The target is MntR from Spirochaetota, a member of a family of metal-responsive transcriptional regulators. Its site combines an N-terminal loop with neighbouring helices and the turn that follows one of them.

Target sequence: MAMAETKTEKIADVSPAVGNYLKAVYRLEQSGLPAETKRLSDELGGIKPSSVSAMIKRLSEIGFLDYTPYQGVSLTQAGRRISLLVLRKHRLLELFLVKELGFAWEEVHEEAECLEHHVSVRFIERIAAKLGYPEFDPHGDPIPGADGCLPARETIALSDCAPGRRMLVFRVLDQSPEKLTFFREHGLVPGAAATVSARDTSSGTILVKAGDRDLSMDVRSAARILMIRSD

The starting design is an 85-residue minibinder: RNELIEKMRRVLESYDPEEEEDRELLADAVIAYTLQLDEEEGREFVEFMAEQYEANRNSSSPNTRQLYRRLFETAEQQYEALFGR

Folding the sequences together gives this model.
Amino acid sequence: MAMAETKTEKIADVSPAVGNYLKAVYRLEQSGLPAETKRLSDELGGIKPSSVSAMIKRLSEIGFLDYTPYQGVSLTQAGRRISLLVLRKHRLLELFLVKELGFAWEEVHEEAECLEHHVSVRFIERIAAKLGYPEFDPHGDPIPGADGCLPARETIALSDCAPGRRMLVFRVLDQSPEKLTFFREHGLVPGAAATVSARDTSSGTILVKAGDRDLSMDVRSAARILMIRSD
Amino acid sequence: RNELIEKMRRVLESYDPEEEEDRELLADAVIAYTLQLDEEEGREFVEFMAEQYEANRNSSSPNTRQLYRRLFETAEQQYEALFGR
Repeated sequence: MAMAETKTEKIADVSPAVGNYLKAVYRLEQSGLPAETKRLSDELGGIKPSSVSAMIKRLSEIGFLDYTPYQGVSLTQAGRRISLLVLRKHRLLELFLVKELGFAWEEVHEEAECLEHHVSVRFIERIAAKLGYPEFDPHGDPIPGADGCLPARETIALSDCAPGRRMLVFRVLDQSPEKLTFFREHGLVPGAAATVSARDTSSGTILVKAGDRDLSMDVRSAARILMIRSD
Repeated sequence: RNELIEKMRRVLESYDPEEEEDRELLADAVIAYTLQLDEEEGREFVEFMAEQYEANRNSSSPNTRQLYRRLFETAEQQYEALFGR
């Protein structure tokens, strides 16, 4: 069901630098990792740790971050809302690039990173309308709603699927270009059917049938592919 | 008592209107604070920013005049987006 247009279309955009920091803290929180200076430096492409420390202190002063002893910084309610608005832009742009402009799903991250800080909320909402108010991007990542709500779906990791049960790929968590190219070439893309056919506990691998193809993958990689029931 | 007004006052005193990075951060702070306020607190915050704009509209610094106009307009737009009809 399409959501009614919200007043959030008029919310002002934060600066690109603030948006990038908040998105980085969000990603670390979703990974269960403390958002400490070194991790943020790495996440932000190697920005000097002293610059990172200065910015996270300023972001705490202005109400986007809270200091959590022994866990680094965490998002406030306002910080989380802004990070989700930036992620909404990012994920809608990725889907638009795939669906409307013919980009491969391994190509869209860099394009969306370039664009997201230079398009208005109004522009993004027109893209959402054009795409039919999608809930998930090309990789199966949830697209935050204009109100900051995340769509959710119960999933099970491919590594946990019962052998012989036909399942549908829903989301891939490993999104490096090399991994996404590999998955596309072997038919492991959102919406595709796959079945675990065997496990080899001695090697830590599983054998997966995707369409007509068999592929072997390590259990750790399979754990990062999320599946839903096909019925 | 709206404690975020006092926090914003301290932030305004701590940053330099002549520095572009500081002006951008202050505008971002207005966005952050308005997202944390209910309607009554939001109205009080807009009034506070209007007072800051009036206090600075005749500053000899163009950056200061433009900054406080921007901060007030941003607070107003946020209030309308969050609590308007």

The binder's helix 2 lies across target Val14, Ile62, Phe64 and Ile82, while helix 4 meets the N-terminal loop. All structures and binding effects here are computed, and none is measured.

Binder Ile31, in helix 2, rests against target Ala12 and Val14. How, does I31N change binding?

It sharply erodes predicted binding. Asn31 still touches target Ala12 and hydrogen-bonds to the Asp13 backbone, but leaves Val14. The polar bond probably cannot repay the lost hydrophobic packing.

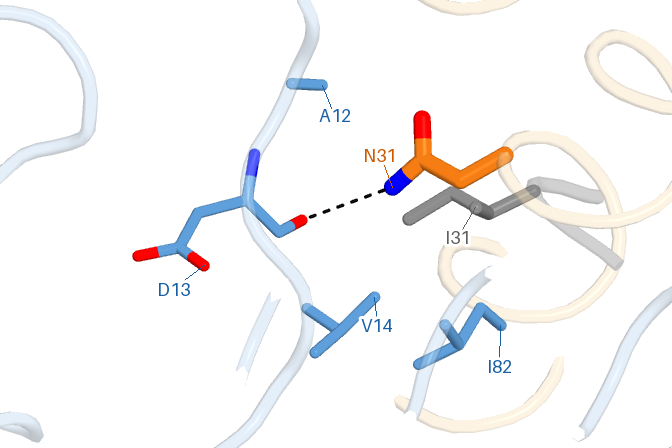
I31N beside target Ala12, Asp13 and Val14, with the old side chain gray, the new one orange and target residues blue. Here and below, any dashes link polar atoms that lie close in one sampled model; some don't hold up in repeat predictions, and the text doesn't count them.

Binder Ala29, also in helix 2, touches target Ile62. What verdict would you give A29F?

Unfavourable; predicted binding goes down. Phe29 keeps that contact, but binder Gly84 loses its backbone hydrogen bond to target Lys7. The ring may nudge the binder out of position.

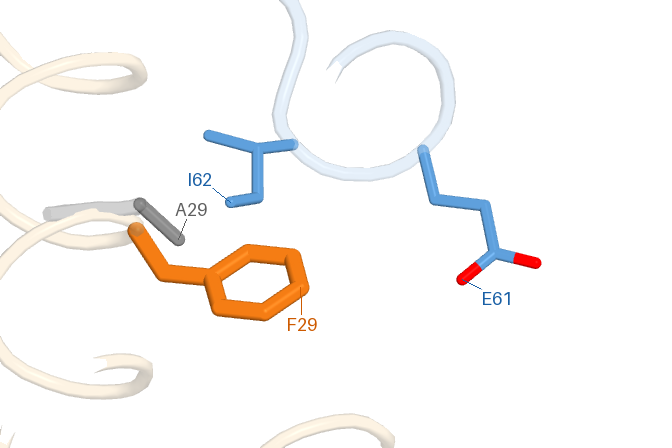
A29F beside target Glu61 and Ile62.

Binder Leu35 in helix 2 lies against target Arg81 and Ile82, while binder Glu80 in helix 4 has no lasting contact. Would the L35S/E80G mutant lose grip?

Yes, its modelled grip loosens greatly. Ser35 only grazes target Arg81, and binder Gly84 loses its bond to target Lys7. Lost packing and a helix destabilized by glycine are both plausible causes.

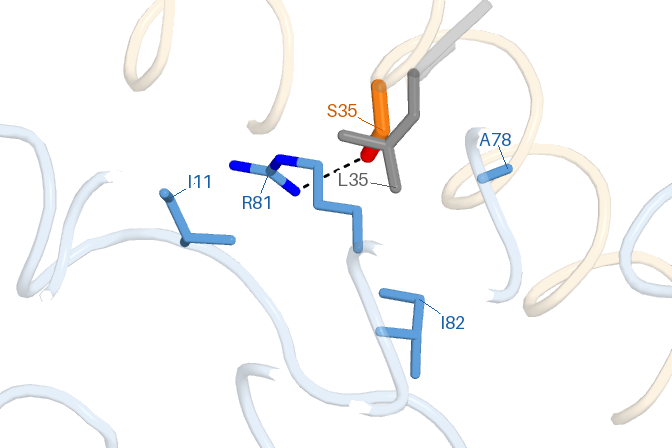
L35S beside target Arg81 and Ile82.

Binder Ala32, in helix 2, sits against target Phe64. What does A32K do to binding?

It severely erodes predicted binding, and no reliable bound arrangement emerges. A long, charged side chain probably fits poorly against this close hydrophobic surface.

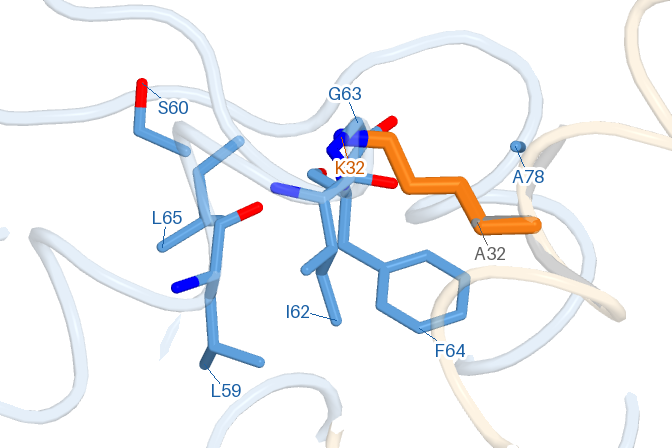
A32K laid onto the earlier design's pose, near target Ile62, Gly63 and Phe64.

Binder Tyr15, in a loop, leans on target Arg58 and hydrogen-bonds to Glu61; binder Gln78, in helix 4, bonds to the target's Ala12 backbone. How would you judge Y15K with Q78L?

Very unfavourable; computed binding falls steeply, and the binder's placement is uncertain. Lysine may be repelled by target Arg58, and leucine's side chain cannot hydrogen-bond, but their effects cannot be separated.

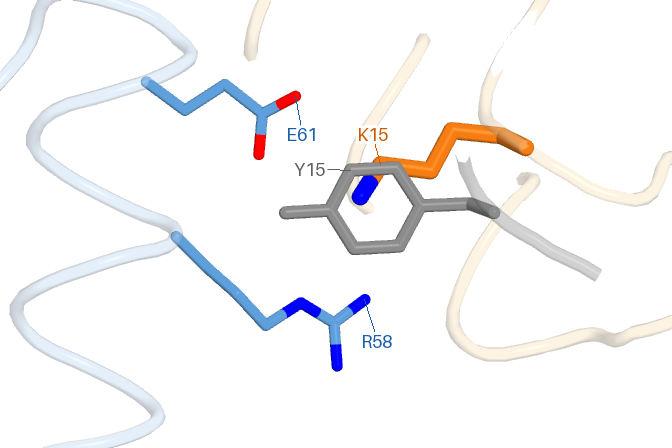
Y15K beside target Arg58 and Glu61.

If A32W puts tryptophan where binder Ala32 touches target Phe64, does the mutant lose grip?

Yes, its predicted grip is far looser, with no dependable bound pose. Since tryptophan is uncharged, bulk is the likely problem it shares with lysine.

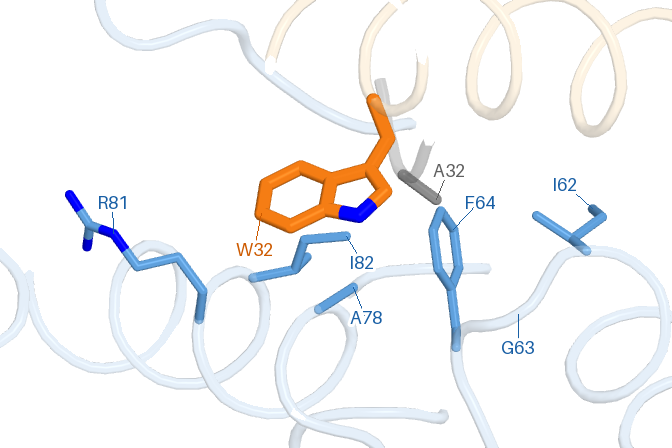
A32W among target Phe64, Ala78 and Ile82.

How does A29I, replacing the binder alanine that meets target Ile62, change binding?

It erodes modelled binding heavily. Ile29 still touches Ile62, and binder Gln77 gains target Lys10. However, binder Tyr15 loses its bond to target Glu61, binder Asp22 its salt bridge to target Arg58, and binder Leu25 its contact with target Ile62. Both larger residues tried here may crowd the interface, with isoleucine's branch near the backbone perhaps especially awkward.

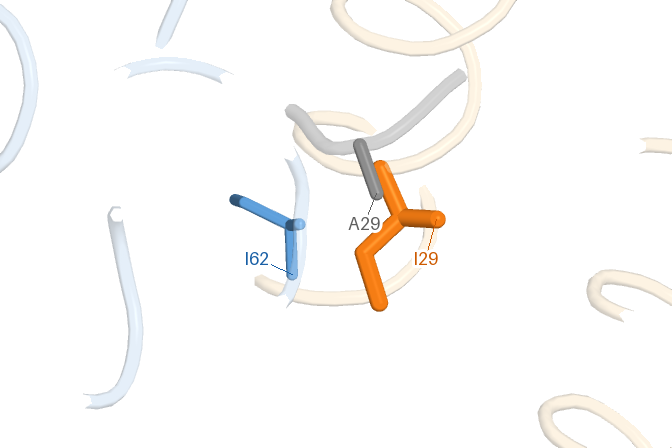
A29I beside target Ile62.

The starting sequence remains the best design so far. Its Lys7, in helix 1, has no steady partner, and its Tyr15 meets target Arg58 and Glu61. What is your verdict on K7R with Y15F?

Favourable; predicted binding goes up, and both replacements carry forward. Arg7 reaches target Gly63, and Phe15 lies against target Glu61 and Ile62, though the tyrosine's hydrogen bond and binder Glu21's salt bridge to target Arg58 disappear. Better packing around this turn may explain the gain, which cannot be assigned to either replacement alone.

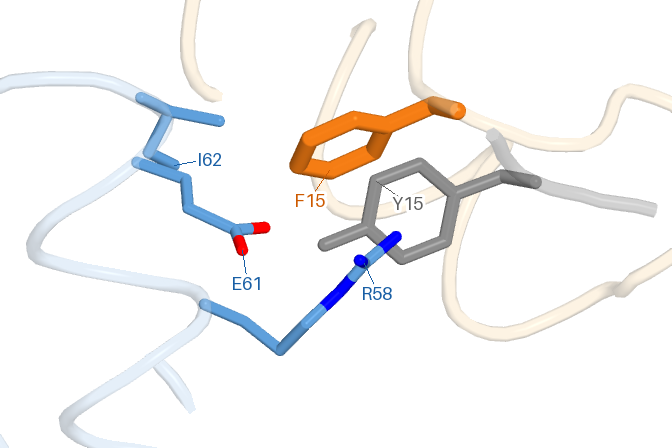
Y15F beside target Arg58, Glu61 and Ile62.

Binder Phe15 now covers target Glu61 and Ile62, and binder Gln36 in helix 2 touches target Ala78. Would F15Q with Q36H loosen the grip?

Yes, the computed grip loosens greatly. His36 contacts target Gln77 and Ala78 and hydrogen-bonds to their backbone, but Gln15 only brushes target Arg58 and Glu61. Losing the phenyl ring may outweigh the new bonds, although histidine could also contribute to the decline.

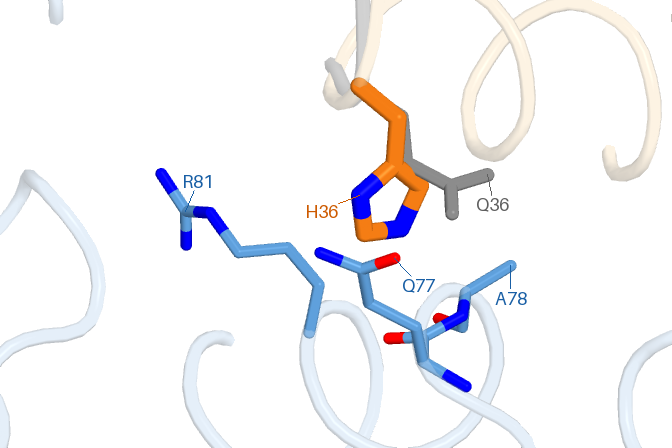
Q36H beside target Gln77, Ala78 and Arg81.

What happens to binding when F15E alone replaces the binder's ring against target Glu61 and Ile62?

Predicted binding drops sharply. Glu15 finds no lasting partner, and binder Val11 loses target Ile62, among other shifts. Gains elsewhere, including binder Glu21's restored salt bridge, do not compensate. Lost ring packing, perhaps with repulsion from target Glu61, is the likely cause.

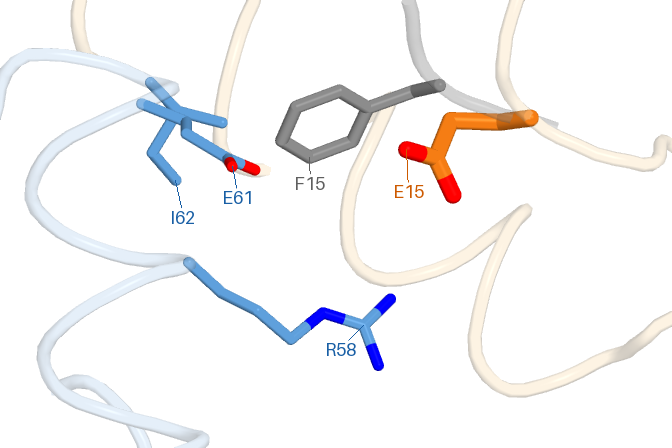
F15E beside target Arg58, Glu61 and Ile62.

Binder Asp28, in helix 2, touches target Val14, Ser15 and Val18 and hydrogen-bonds to Ser15's backbone and side chain. The binder's terminal Arg85 grazes target Lys7. How would you rate D28M with R85T?

Strongly unfavourable; expected binding goes far down. Met28 nestles among target Val14, Val18, Phe64 and Ile82 without the Ser15 bonds, and Thr85 makes no steady contact. Binder Ile31, Leu35 and Leu82 also lose contacts with the target's N-terminal loop. Aspartate probably anchors that loop, though this mutant does not isolate it.

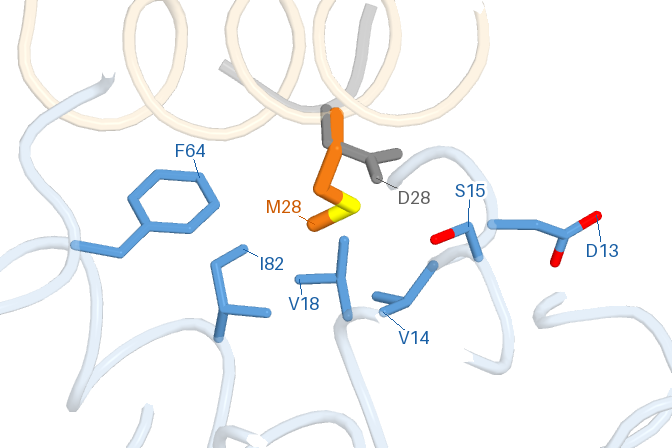
D28M among target Val14, Ser15, Val18 and Phe64.

Binder Ser14, in helix 1, has no regular contact with the target. Would the S14I mutant lose grip?

No, its predicted grip tightens, and S14I is kept. Ile14 only skims target Glu61. A backbone bond to target Lys7 passes from binder Gly84 to Leu82, and binder Leu25 leaves target Ile62. These contacts do not readily explain the gain.

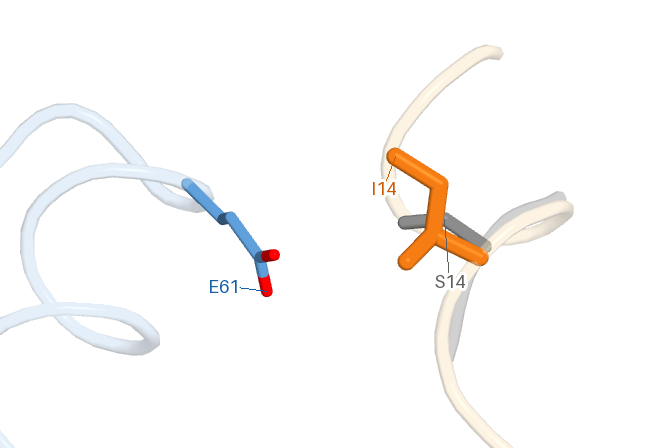
S14I beside target Glu61.

In the best design so far, Ala32 touches target Phe64 and Ile82. Briefly, how does A32G change binding?

It boosts modelled binding and carries forward. Gly32 lightly brushes target Phe64, Ala78 and Ile82. Binder Tyr33 gains target Phe64, binder Leu35 reaches target Leu85, and binder Gln36 hydrogen-bonds to target Gln77, while binder Leu82 loses its bond to target Lys7. Removing the methyl group may let helix 2 settle closer, outweighing glycine's usual cost in a helix.

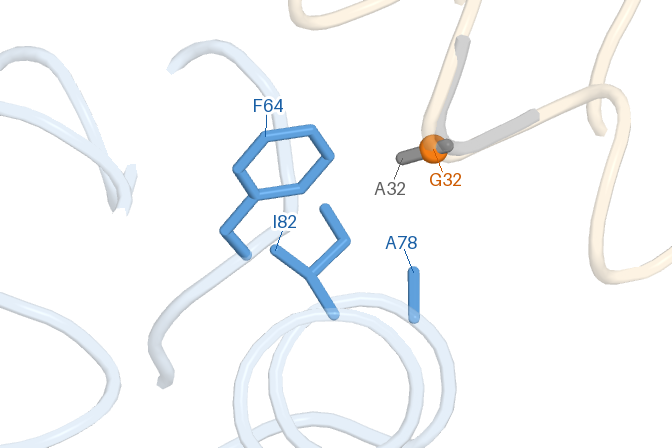
A32G beside target Phe64, Ala78 and Ile82.

The backbone of binder Arg85 now hydrogen-bonds to target Lys7. What verdict does R85Y earn?

Neutral; predicted binding is about flat, and arginine stays. Tyr85 has no persistent contact, suggesting that this terminal bond matters little.

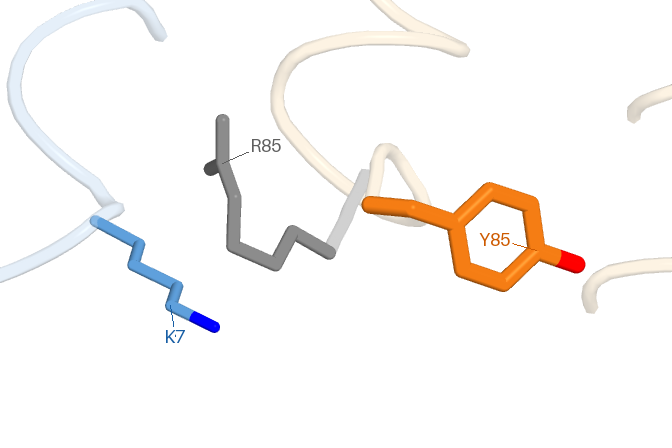
R85Y beside target Lys7.

Binder Val11, in helix 1, rests on target Ile62, and binder Gly32 skims target Phe64, Ala78 and Ile82. Would V11L with G32S weaken the grip?

Yes, the expected grip loosens. Ser32 touches target Phe64 and bonds to the backbone of Ile62 and Gly63, while Leu11 only grazes target Glu61 and Ile62. Binder Tyr33 shifts its hydrogen bond from the target's Ile62 backbone to Glu61's, and binder Arg7 and Phe15 lose packing as Leu35 gains some. Added bulk at either position may disturb the fit.

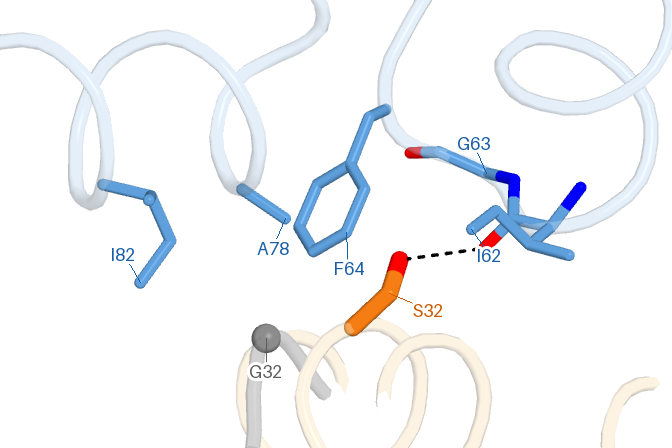
G32S beside target Ile62, Gly63 and Phe64.

How does binding respond to G32I alone, at the binder glycine that skims target Phe64, Ala78 and Ile82?

Predicted binding erodes badly. Ile32 presses on target Val14, Phe64 and Ile82, and binder Leu25 and Leu35 find new partners. Yet binder Ile31, Tyr33 and Leu35 lose target Val14, Phe64 and Arg81, respectively. The side chain probably acts as a wedge that displaces its neighbours.

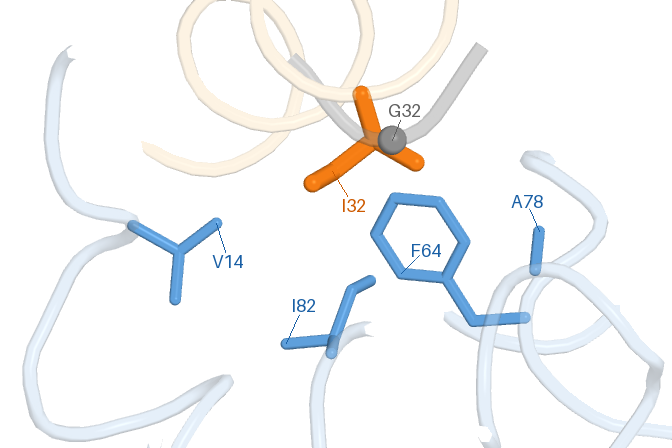
G32I among target Val14, Phe64 and Ile82.

The best design overall carries K7R, S14I, Y15F and A32G. It has a confidently modelled interface and is predicted to bind far better than the start.

Final sequence: RNELIERMRRVLEIFDPEEEEDRELLADAVIGYTLQLDEEEGREFVEFMAEQYEANRNSSSPNTRQLYRRLFETAEQQYEALFGR

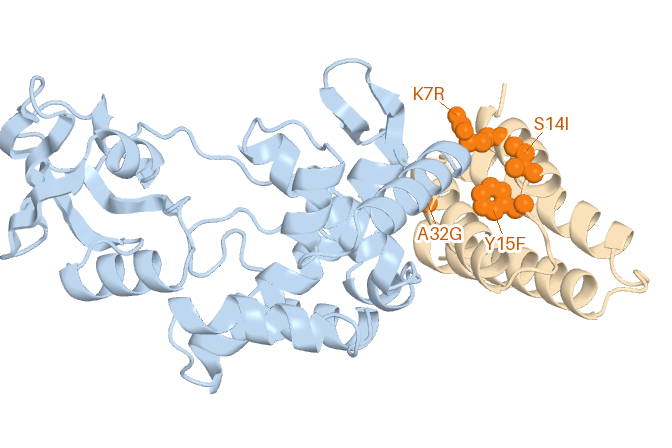
The final complex, with the target pale blue, the binder pale orange and side chains that differ from the start as orange spheres.

The predictions favor a binder whose helix 2 lies close against the target's hydrophobic surface. That means glycine at binder position 32, facing target Phe64, and alanine at 29, facing target Ile62. Around these small residues, they favor hydrophobic Ile31 against target Ala12 and Val14, and an aromatic ring at binder position 15 beside target Glu61 and Ile62. Binder Ile14 also helps, for unclear reasons.

Paired replacements give less certain support to binder Asp28 as a hydrogen-bond partner for target Ser15, binder Leu35 against target Arg81, and binder Arg7 and Val11 near target Gly63 and Ile62. Binder position 85 appears tolerant. The predictions argue against bulk at binder positions 29 and 32, against charged or amide side chains at 15, and against trading the packing at 31 for a hydrogen bond.